Point mutations in a nanobody modelled against CutA

The target is the divalent-cation tolerance protein CutA from Planctomycetota.

Target sequence: MSDSPHVDTESEVVLVLSTFSDLATAETCAKHLVEHSNAACVQIDGPIRSVYQWKGDIQTDEEFRLLVKTSPESLDECVTALKQHHPYELPEIVVLHAHASAAYASWVTEQTSGRK

Starting nanobody, numbered sequentially along the chain: EVQLQASGGGLVQAGGSLRLSCAASGRTSRLNAMAWFRQAPGKEREFVTAISKRGDYTSYTDSVKGRFTISRDNAKNTVYLEMNSLKPEDTAVYYCATTEHPRLGFGRNEELYDYWGQGTQVTVSS

Structure prediction before any mutation:
């Protein structure tokens, strides 16, 4: 089988990045997003170290990263659900639009269409 | 400036119950997560439980799960800890804590809490 790597500008997935203070809440949010077809897949990674300034002091915390795979069509609903199921008052929500292999992008679209 | 006042401690026999309260006063509008920590004699202070600003997320250390319940009343700026099925191992000074940090929903790290109450003693006799 001849499979040349192929990424098509019309084969889009959307990645949503967020972080959580503990694994249990990250897993609860991830399961919700998948169960309600807001995301095709959510990967949880960590612990990671977060370094930032708070009240004039440098803080270092451990967090867990969510990498959410969704479709352009489902992005708004996905972000809304992520905010509703995030324990932070100011959660990181960063959106990246990406090209993907046609088969993978199609699978993401199918999983987030509500037509399973 | 925020002040926290913890109360409700006391002496109780094993198997008994207590309800702790912690009232916040001062500039309370920016307060987020609220938590309880405890320190037994000769031990380091340890996390017990926390609750998010809206009360929809809670976290508990394993040794108190199923026995302790945290809740909050935002109209009174007060957090509660209902302690049931108390054991001698629960004997400690209980401290409430809070933060204005917007990223602390369930933080177990005491360094992220900005304000601390004076503590209330809980003693569980065998």
């Amino acid at each position: 089988m001849s499979d040349s790597p192929h990424v098509d500008t019309e084969s889009e997935v959307v990645l949503v990045l967020s972080t959580f203070s503990d694994l249990a809440t990250a897993e609860t949010c991830a399961k919700h997003l998948v169960e309600h077809s807001n995301a095709a897949c959510v990967q949880i990674d960590g612990p990671i170290r977060s370094v930032y300034q708070w009240k004039g002091d440098i803080q270092t915390d451990e967090e867990f990263r969510l990498l959410v795979k969704t479709s352009p069509e489902s992005l708004d609903e996905c972000v809304t659900a992520l905010k509703q199921h995030h324990p932070y008052e100011l959660p990181e929500i960063v959106v990246l639009h990406a090209h993907a292999s046609a088969a993978y992008a199609s699978w993401v679209t199918e999983q987030t269409s509500g037509r399973k | 400036e925020v002040q926290l006042q913890a109360s409700g401690g006391g002496l109780v026999q094993a198997g008994g119950s207590l309800r702790l309260s912690c009232a916040a006063s001062g500039r309370t509008s920016r307060l987020n997560a609220m938590a309880w920590f405890r320190q037994a004699p000769g031990k380091e202070r340890e996390f017990v439980t926390a609750i998010s600003k809206r009360g929809d997320y809670t976290s508990y250390t394993d040794s108190v799960k199923g026995r302790f319940t945290i809740s909050r009343d935002n109209a009174k700026n007060t957090v509660y800890l209902e302690m049931n099925s108390l054991k001698p191992e629960d004997t400690a000074v209980y401290y409430c804590a809070t933060t204005e940090h917007p990223r602390l929903g369930f933080g177990r790290n005491e360094e992220l809490y900005d304000y601390w109450g004076q503590g209330t003693q809980v003693t569980v006799s065998s």

All structures and binding effects described here are computed predictions rather than measurements.

Step 1 applies p.Gly105Tyr and p.Gly107Gln to the starting binder, the initial template. These CDR3 glycines graze target Pro87/Tyr88 and Ser21, respectively. Under these mutations, predicted affinity holds roughly steady, and the template stays. Tyr105 hydrogen-bonds to target Ser21 and Asp22, but binder Arg54 loses its salt bridge and Phe106 its packing, which may cancel the gain.

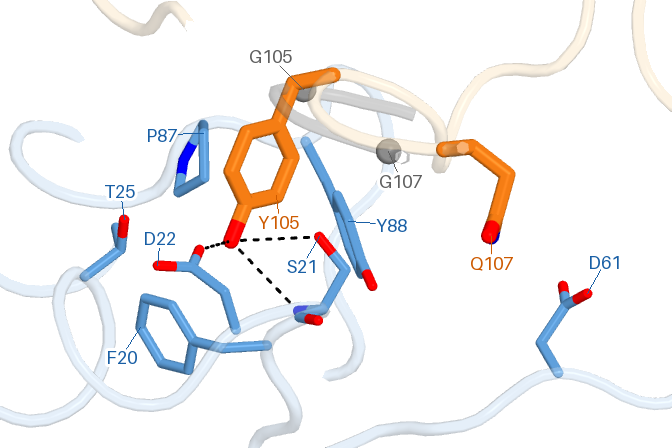
p.Gly105Tyr and p.Gly107Gln near target Ser21, Asp22 and Tyr88, with old side chains gray, new ones orange and target residues blue. These views use one predicted model apiece and draw its polar contacts as dashes; the discussion ignores those that don't recur across predictions.

Step 2 combines p.Lys53Pro in CDR2 with p.Glu100Ile, p.Pro102Asp and p.Glu111Asp in CDR3. Lys53 touches target Glu89, Glu100 pairs with target Lys55, Pro102 rests on target Trp54, and Glu111 has no stable contact. This set, compared with the template, is predicted to reduce affinity and is dropped. No reliable pose emerges, but removing a salt bridge and adding an acid near target Glu89 could both hurt.

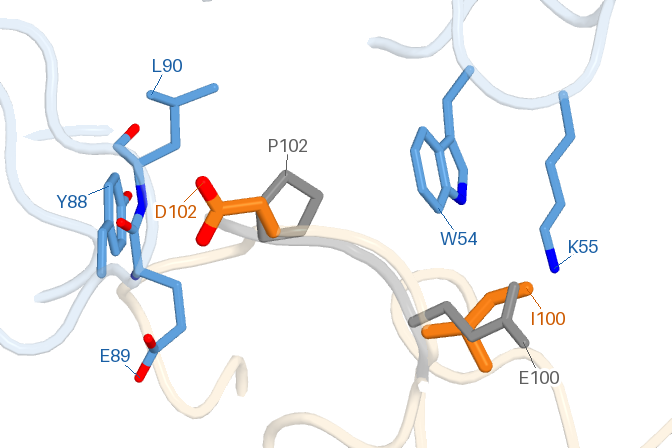
p.Pro102Asp and p.Glu100Ile overlaid on the template pose, near target Trp54, Lys55 and Glu89.

Step 3 tests p.Tyr57Phe and p.Tyr115Arg. Tyr57, in CDR2, hydrogen-bonds to the target backbone at Gln84 and His85 and lies against His85, His86 and Pro87; Tyr115 brushes target Lys55. The computed result is essentially unaltered binding, and the template stays. The pose is uncertain, so little can be inferred about the lost hydroxyl.

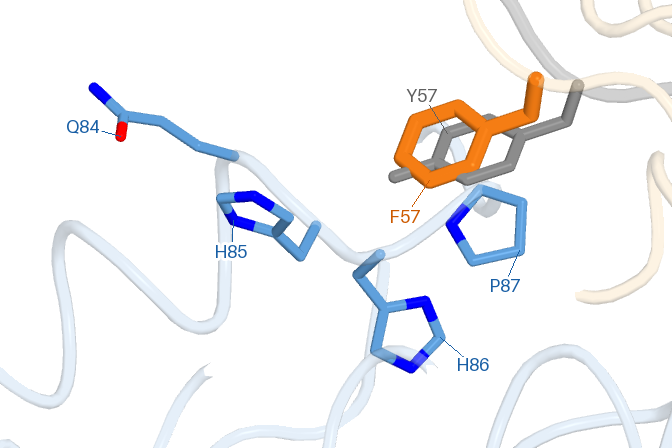
p.Tyr57Phe beside target Gln84 through Pro87.

Step 4 pairs p.Tyr57Trp with p.Asn32Gly, p.Glu100Asp and p.Tyr115Thr. Tyr57, Glu100 and Tyr115 sit as above, while Asn32 of CDR1 skims target Glu89. As a result of these mutations, modelled affinity holds, leaving the template unchanged. Trp57 packs against target Thr25, His85 and Pro87 without the hydrogen bonds, and Asp100 keeps the salt bridge, suggesting that both sites tolerate some change in size.

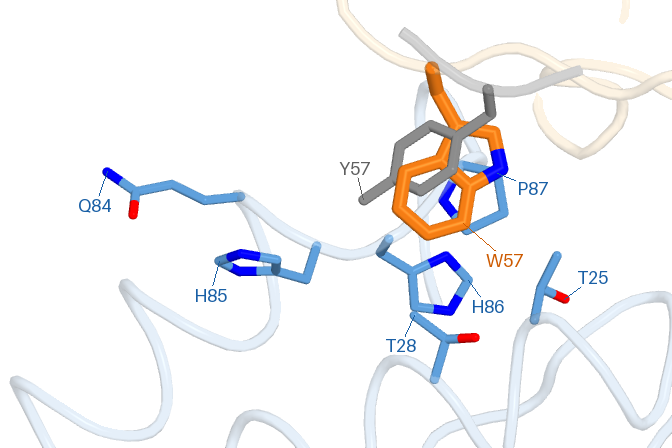
p.Tyr57Trp beside target Thr25, His85 and Pro87.

Step 5 introduces p.Leu104Ile and p.Asp114Asn in CDR3, where Leu104 lightly touches target Tyr88 and Asp114 pairs with target Lys55. Under these mutations, predicted affinity goes down, and neither is kept. The pose is unresolved, though neutralizing the partner of Lys55 is a plausible cost.

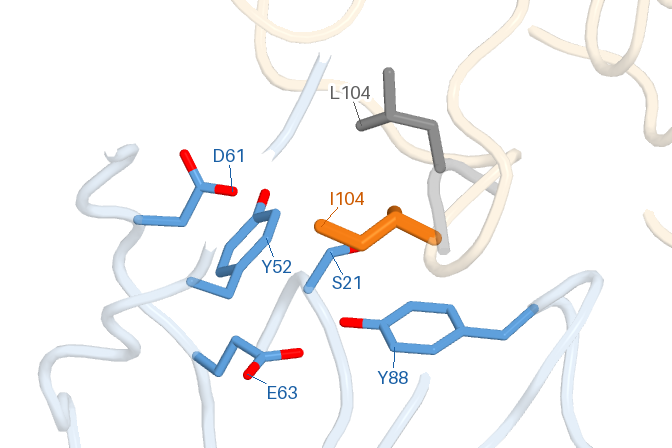
p.Leu104Ile near target Tyr52, Glu63 and Tyr88.

Step 6 makes p.Tyr57Ile and p.Pro102Lys. Tyr57 occupies the target's His85–Pro87 patch, and Pro102 touches target Trp54 while forming backbone hydrogen bonds with Glu89 and Leu90. The pair is predicted to enhance affinity greatly and gives the new template. Ile57 covers the same patch without hydrogen bonds. Lys102 keeps the backbone pairing and lies against target Glu89, where a positive charge should be welcome. Binder Ser52 and Leu104 also gain packing, although Arg54 loses its salt bridge. Neither mutation can be credited alone.

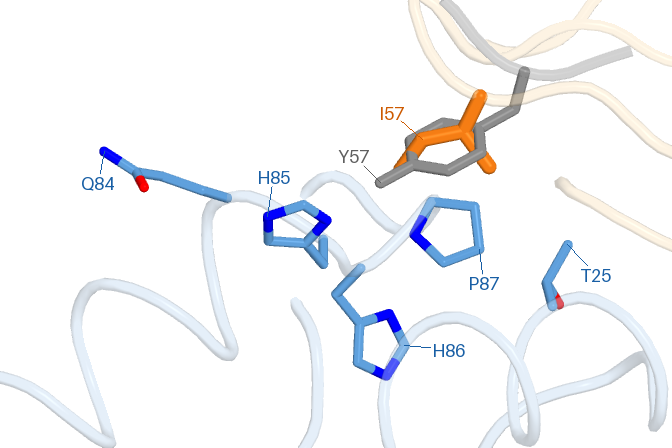
p.Tyr57Ile beside target His85, His86 and Pro87.

Step 7 tries p.Ile57Val and p.Leu104Met. Ile57 covers the histidine patch, and Leu104 now sits among target Tyr52, Asp61, Glu63 and Tyr88. The computed result is weaker binding, so the template stays. Met104 retains those contacts, but the shorter Val57 misses target His86 and binder Phe106 leaves target Tyr88, suggesting looser packing.

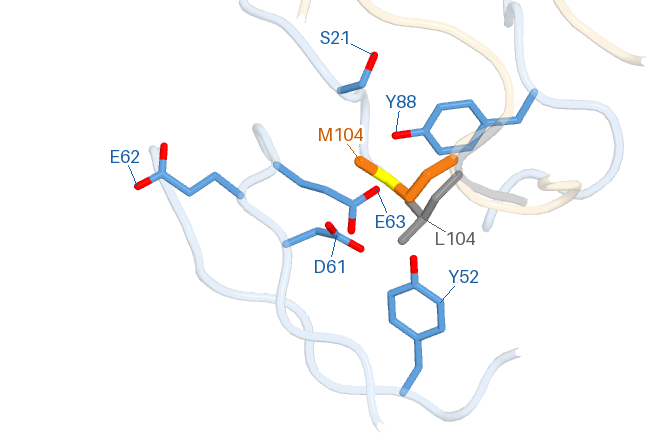
p.Leu104Met among target Ser21, Tyr52, Asp61, Glu63 and Tyr88.

Step 8 combines p.Ile57Tyr, p.Thr58Asn and p.His101Tyr. Next to Ile57 on its patch, Thr58 grazes target Thr25; His101 hydrogen-bonds to target Tyr52 and packs against it and Trp54. As a result of these mutations, predicted affinity decreases sharply, and they are discarded. Crowding by Tyr101 is possible, but no dependable pose supports this.

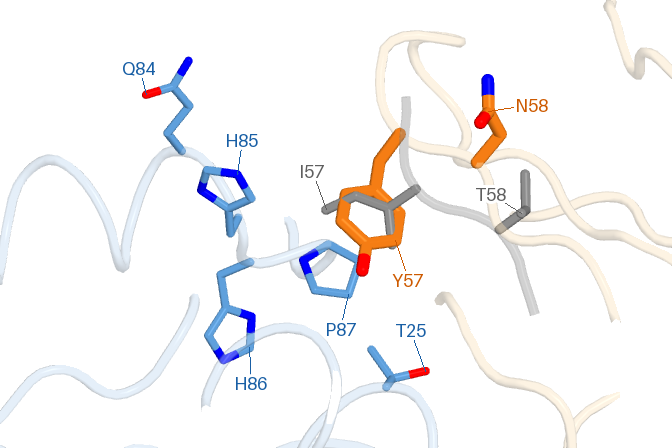
p.Ile57Tyr and p.Thr58Asn near target Thr25, His85 and Pro87.

Step 9 applies p.Ile57Leu and p.Leu104Gln to the residues packed against target His85–Pro87 and between target Tyr52 and Tyr88. Under this pair, modelled affinity goes down steeply, and the template stays. With the pose uncertain, altered branching at 57 cannot be separated from a neutral amide at 104.

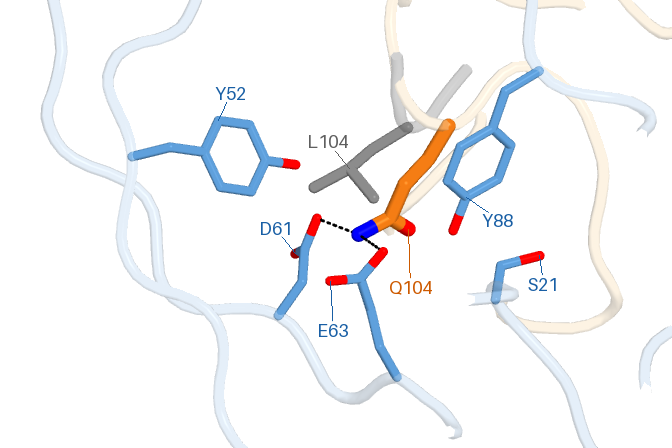
p.Leu104Gln near target Tyr52, Asp61, Glu63 and Tyr88.

Step 10 tests p.Ile57Phe, p.His101Ser, p.Lys102Pro and p.Leu112Ile. The first three original residues contact the target's histidine patch, Tyr52/Trp54 and Glu89/Leu90, respectively; Leu112 skims target Tyr52 and Asp61. The set is predicted to reduce affinity greatly and is dropped. Phe57 preserves the patch contacts, whereas Ser101 loses target Tyr52 and Pro102 trades packing on Glu89 for Trp54. The cost may therefore lie in CDR3.

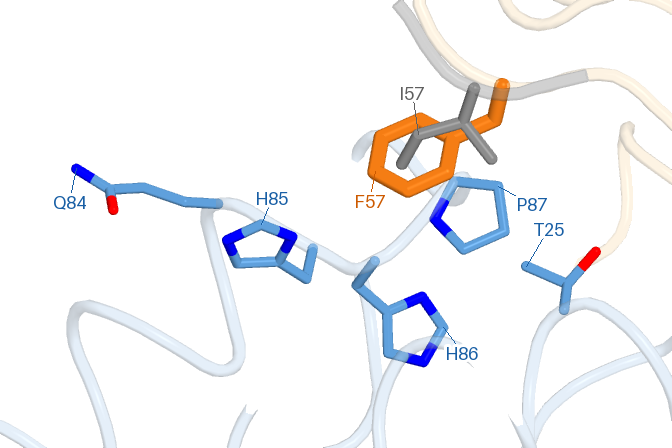
p.Ile57Phe beside target His85, His86 and Pro87.

Step 11 makes p.Arg54Asn, p.Ser59His, p.Phe106Asn and p.Leu112Ala. Arg54 hydrogen-bonds to the target backbone at Gln84 and His86, Ser59 to target Asp22, and Phe106 lies against target Thr25, Pro87 and Tyr88; Leu112 is peripheral. The computed result is much weaker binding, and nothing is kept. No trustworthy pose is found, but a polar residue at 106 probably suits this surface poorly.

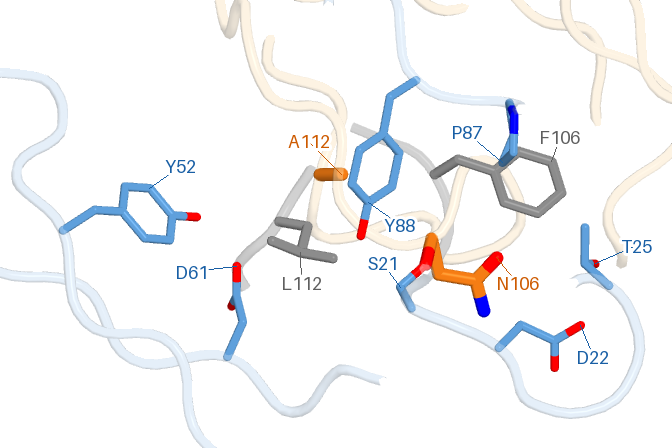
p.Phe106Asn and p.Leu112Ala near target Thr25, Tyr52, Pro87 and Tyr88.

Step 12 combines p.Asn32Thr, p.His101Gly, p.Phe106Leu and p.Leu112Ile. Asn32 and Leu112 make only glancing contacts, while His101 engages target Tyr52 and Trp54, and Phe106 covers target Pro87. As a result, predicted affinity decreases sharply, and the template stays. The pose is unclear, though glycine at 101 leaves no side chain to meet Trp54.

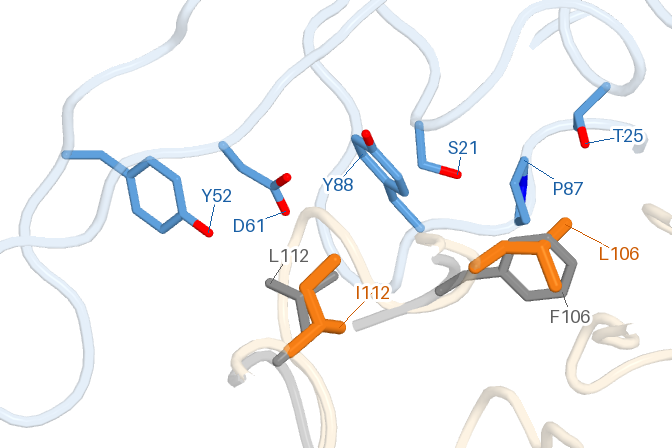
p.Phe106Leu and p.Leu112Ile near target Tyr52, Pro87 and Tyr88.

Step 13 introduces p.Arg103Ile, p.Leu104Asn and p.Asn109Tyr. Arg103 forms salt bridges with target Glu63 and Glu92, Leu104 packs beside Glu63, and Asn109 hydrogen-bonds to target Asp61. Under these mutations, modelled affinity goes down steeply, and they are discarded. No pose is convincing, but leaving this acidic area without a positive partner may contribute.

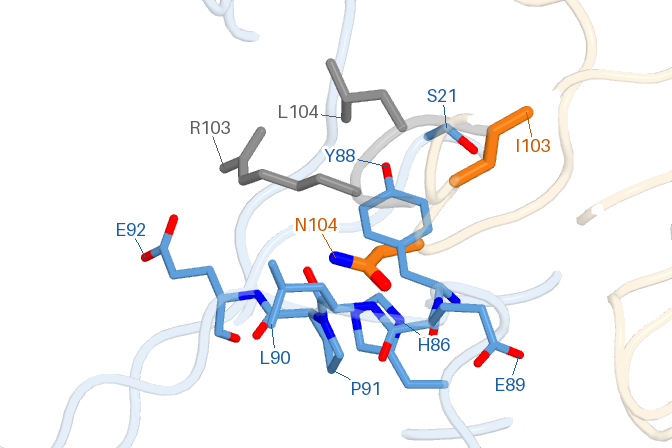
p.Leu104Asn and p.Arg103Ile overlaid on the template pose, near target Tyr88, Leu90 and Glu92.

Step 14 tries p.Lys53Ile, p.Leu104Arg and p.Arg108Met. Lys53 brushes target Glu89, Leu104 adjoins target Asp61 and Glu63, and Arg108 pairs with target Asp22. The set is predicted to reduce affinity greatly, so the template stays. The pose is unreliable; removing positive charges near two target acids is one possible cause.

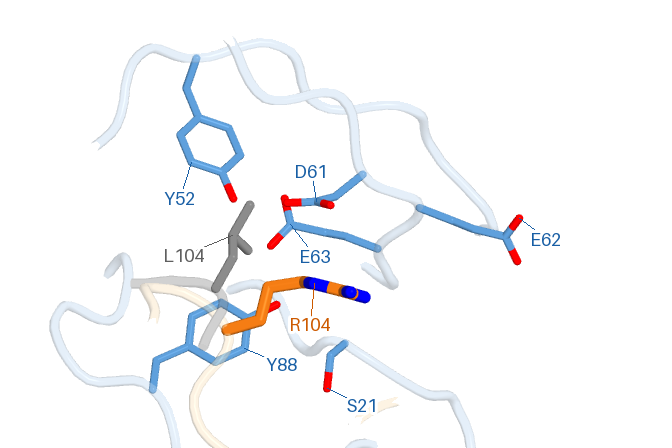
p.Leu104Arg near target Tyr52, Asp61 and Glu63.

Step 15 applies p.Ser52Thr, p.Lys102Arg and p.Phe106Gly. Ser52 and Phe106 both touch target Pro87, and Lys102 lies along target Glu89. The computed result is much weaker binding, and none is kept. Although no pose is secure, stripping the nonpolar side chain from 106 seems a likely contributor.

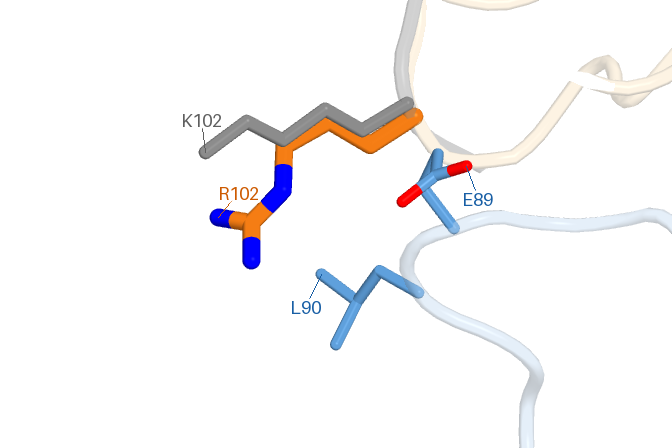
p.Lys102Arg beside target Glu89 and Leu90.

Step 16 combines p.Arg103Ala, p.Leu104Arg, p.Phe106Leu and p.Glu111Gly. Arg103 pairs with target Glu63 and Glu92, Leu104 sits between target Tyr52 and Tyr88, Phe106 covers target Pro87, and Glu111 has no lasting contact. As a result, predicted affinity increases, and this variant becomes the template. Arg104 forms salt bridges with target Asp61 and Glu63, apparently taking over from Arg103, while Ala103 touches target Leu90 and Leu106 still reaches Pro87. Binder Asn109 gains a hydrogen bond to target Gln59, and Leu112 and Asp114 to target Trp54, perhaps because Gly111 lets the loop resettle. His101 loses target Tyr52. Arg104 and Leu106 also appear in steps 14 and 12, so their value seems to depend on context.

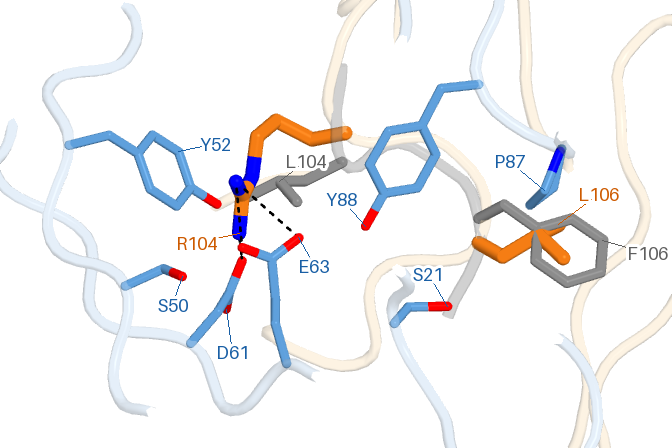
p.Leu104Arg and p.Phe106Leu near target Tyr52, Asp61, Glu63 and Pro87.

Step 17 makes p.Ile57Phe, p.His101Asn and p.Ala103Arg, at residues touching target His85–Pro87, Trp54 and Leu90, respectively. Under these mutations, predicted affinity goes up, and all are kept. Each new residue retains its predecessor's contacts, and Arg103 does not recover its salt bridges. The gain may be indirect: binder Asn32 now hydrogen-bonds to target Glu89 and Lys53 forms a salt bridge with it, although Ser52 and Arg54 lose contacts.

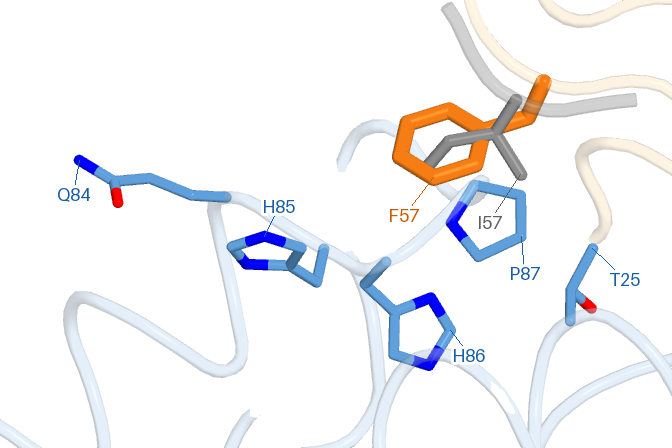
p.Ile57Phe beside target Gln84 through Pro87.

The step 17 variant is the best overall, with a confidently modelled interface and predicted binding far stronger than the start. It carries p.Tyr57Phe, p.His101Asn, p.Pro102Lys, p.Leu104Arg, p.Phe106Leu and p.Glu111Gly.

Final sequence: EVQLQASGGGLVQAGGSLRLSCAASGRTSRLNAMAWFRQAPGKEREFVTAISKRGDFTSYTDSVKGRFTISRDNAKNTVYLEMNSLKPEDTAVYYCATTENKRRGLGRNEGLYDYWGQGTQVTVSS

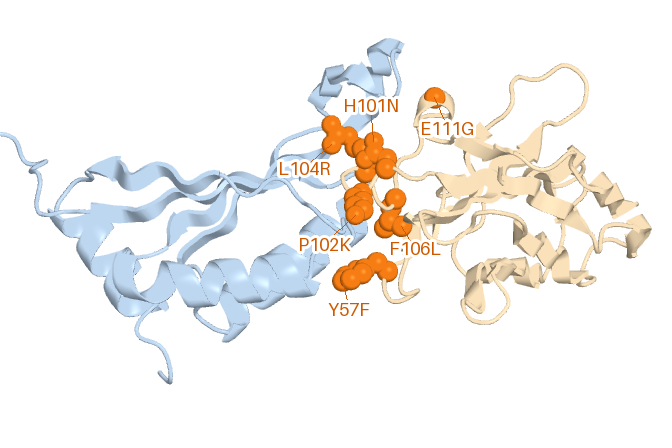
The final complex, with the target pale blue, the binder pale orange and side chains that differ from the start as orange spheres.

The predictions favor a binder that matches the target's charges: Lys53 and Lys102 near target Glu89, Arg104 at target Asp61 and Glu63, Arg108 at target Asp22, and acids at 100 and 114 around target Lys55. They also favor backbone pairing between binder 102 and target Glu89/Leu90, histidine or asparagine at 101 against target Trp54, and nonpolar cover for target Pro87 from isoleucine or phenylalanine at 57 and phenylalanine or leucine at 106. Variants fare poorly with valine or leucine at 57, glycine or serine at 101, an amide at 104, glycine or asparagine at 106, or a salt bridge removed without replacement. Every step changes several residues, so these preferences remain inferences from combinations.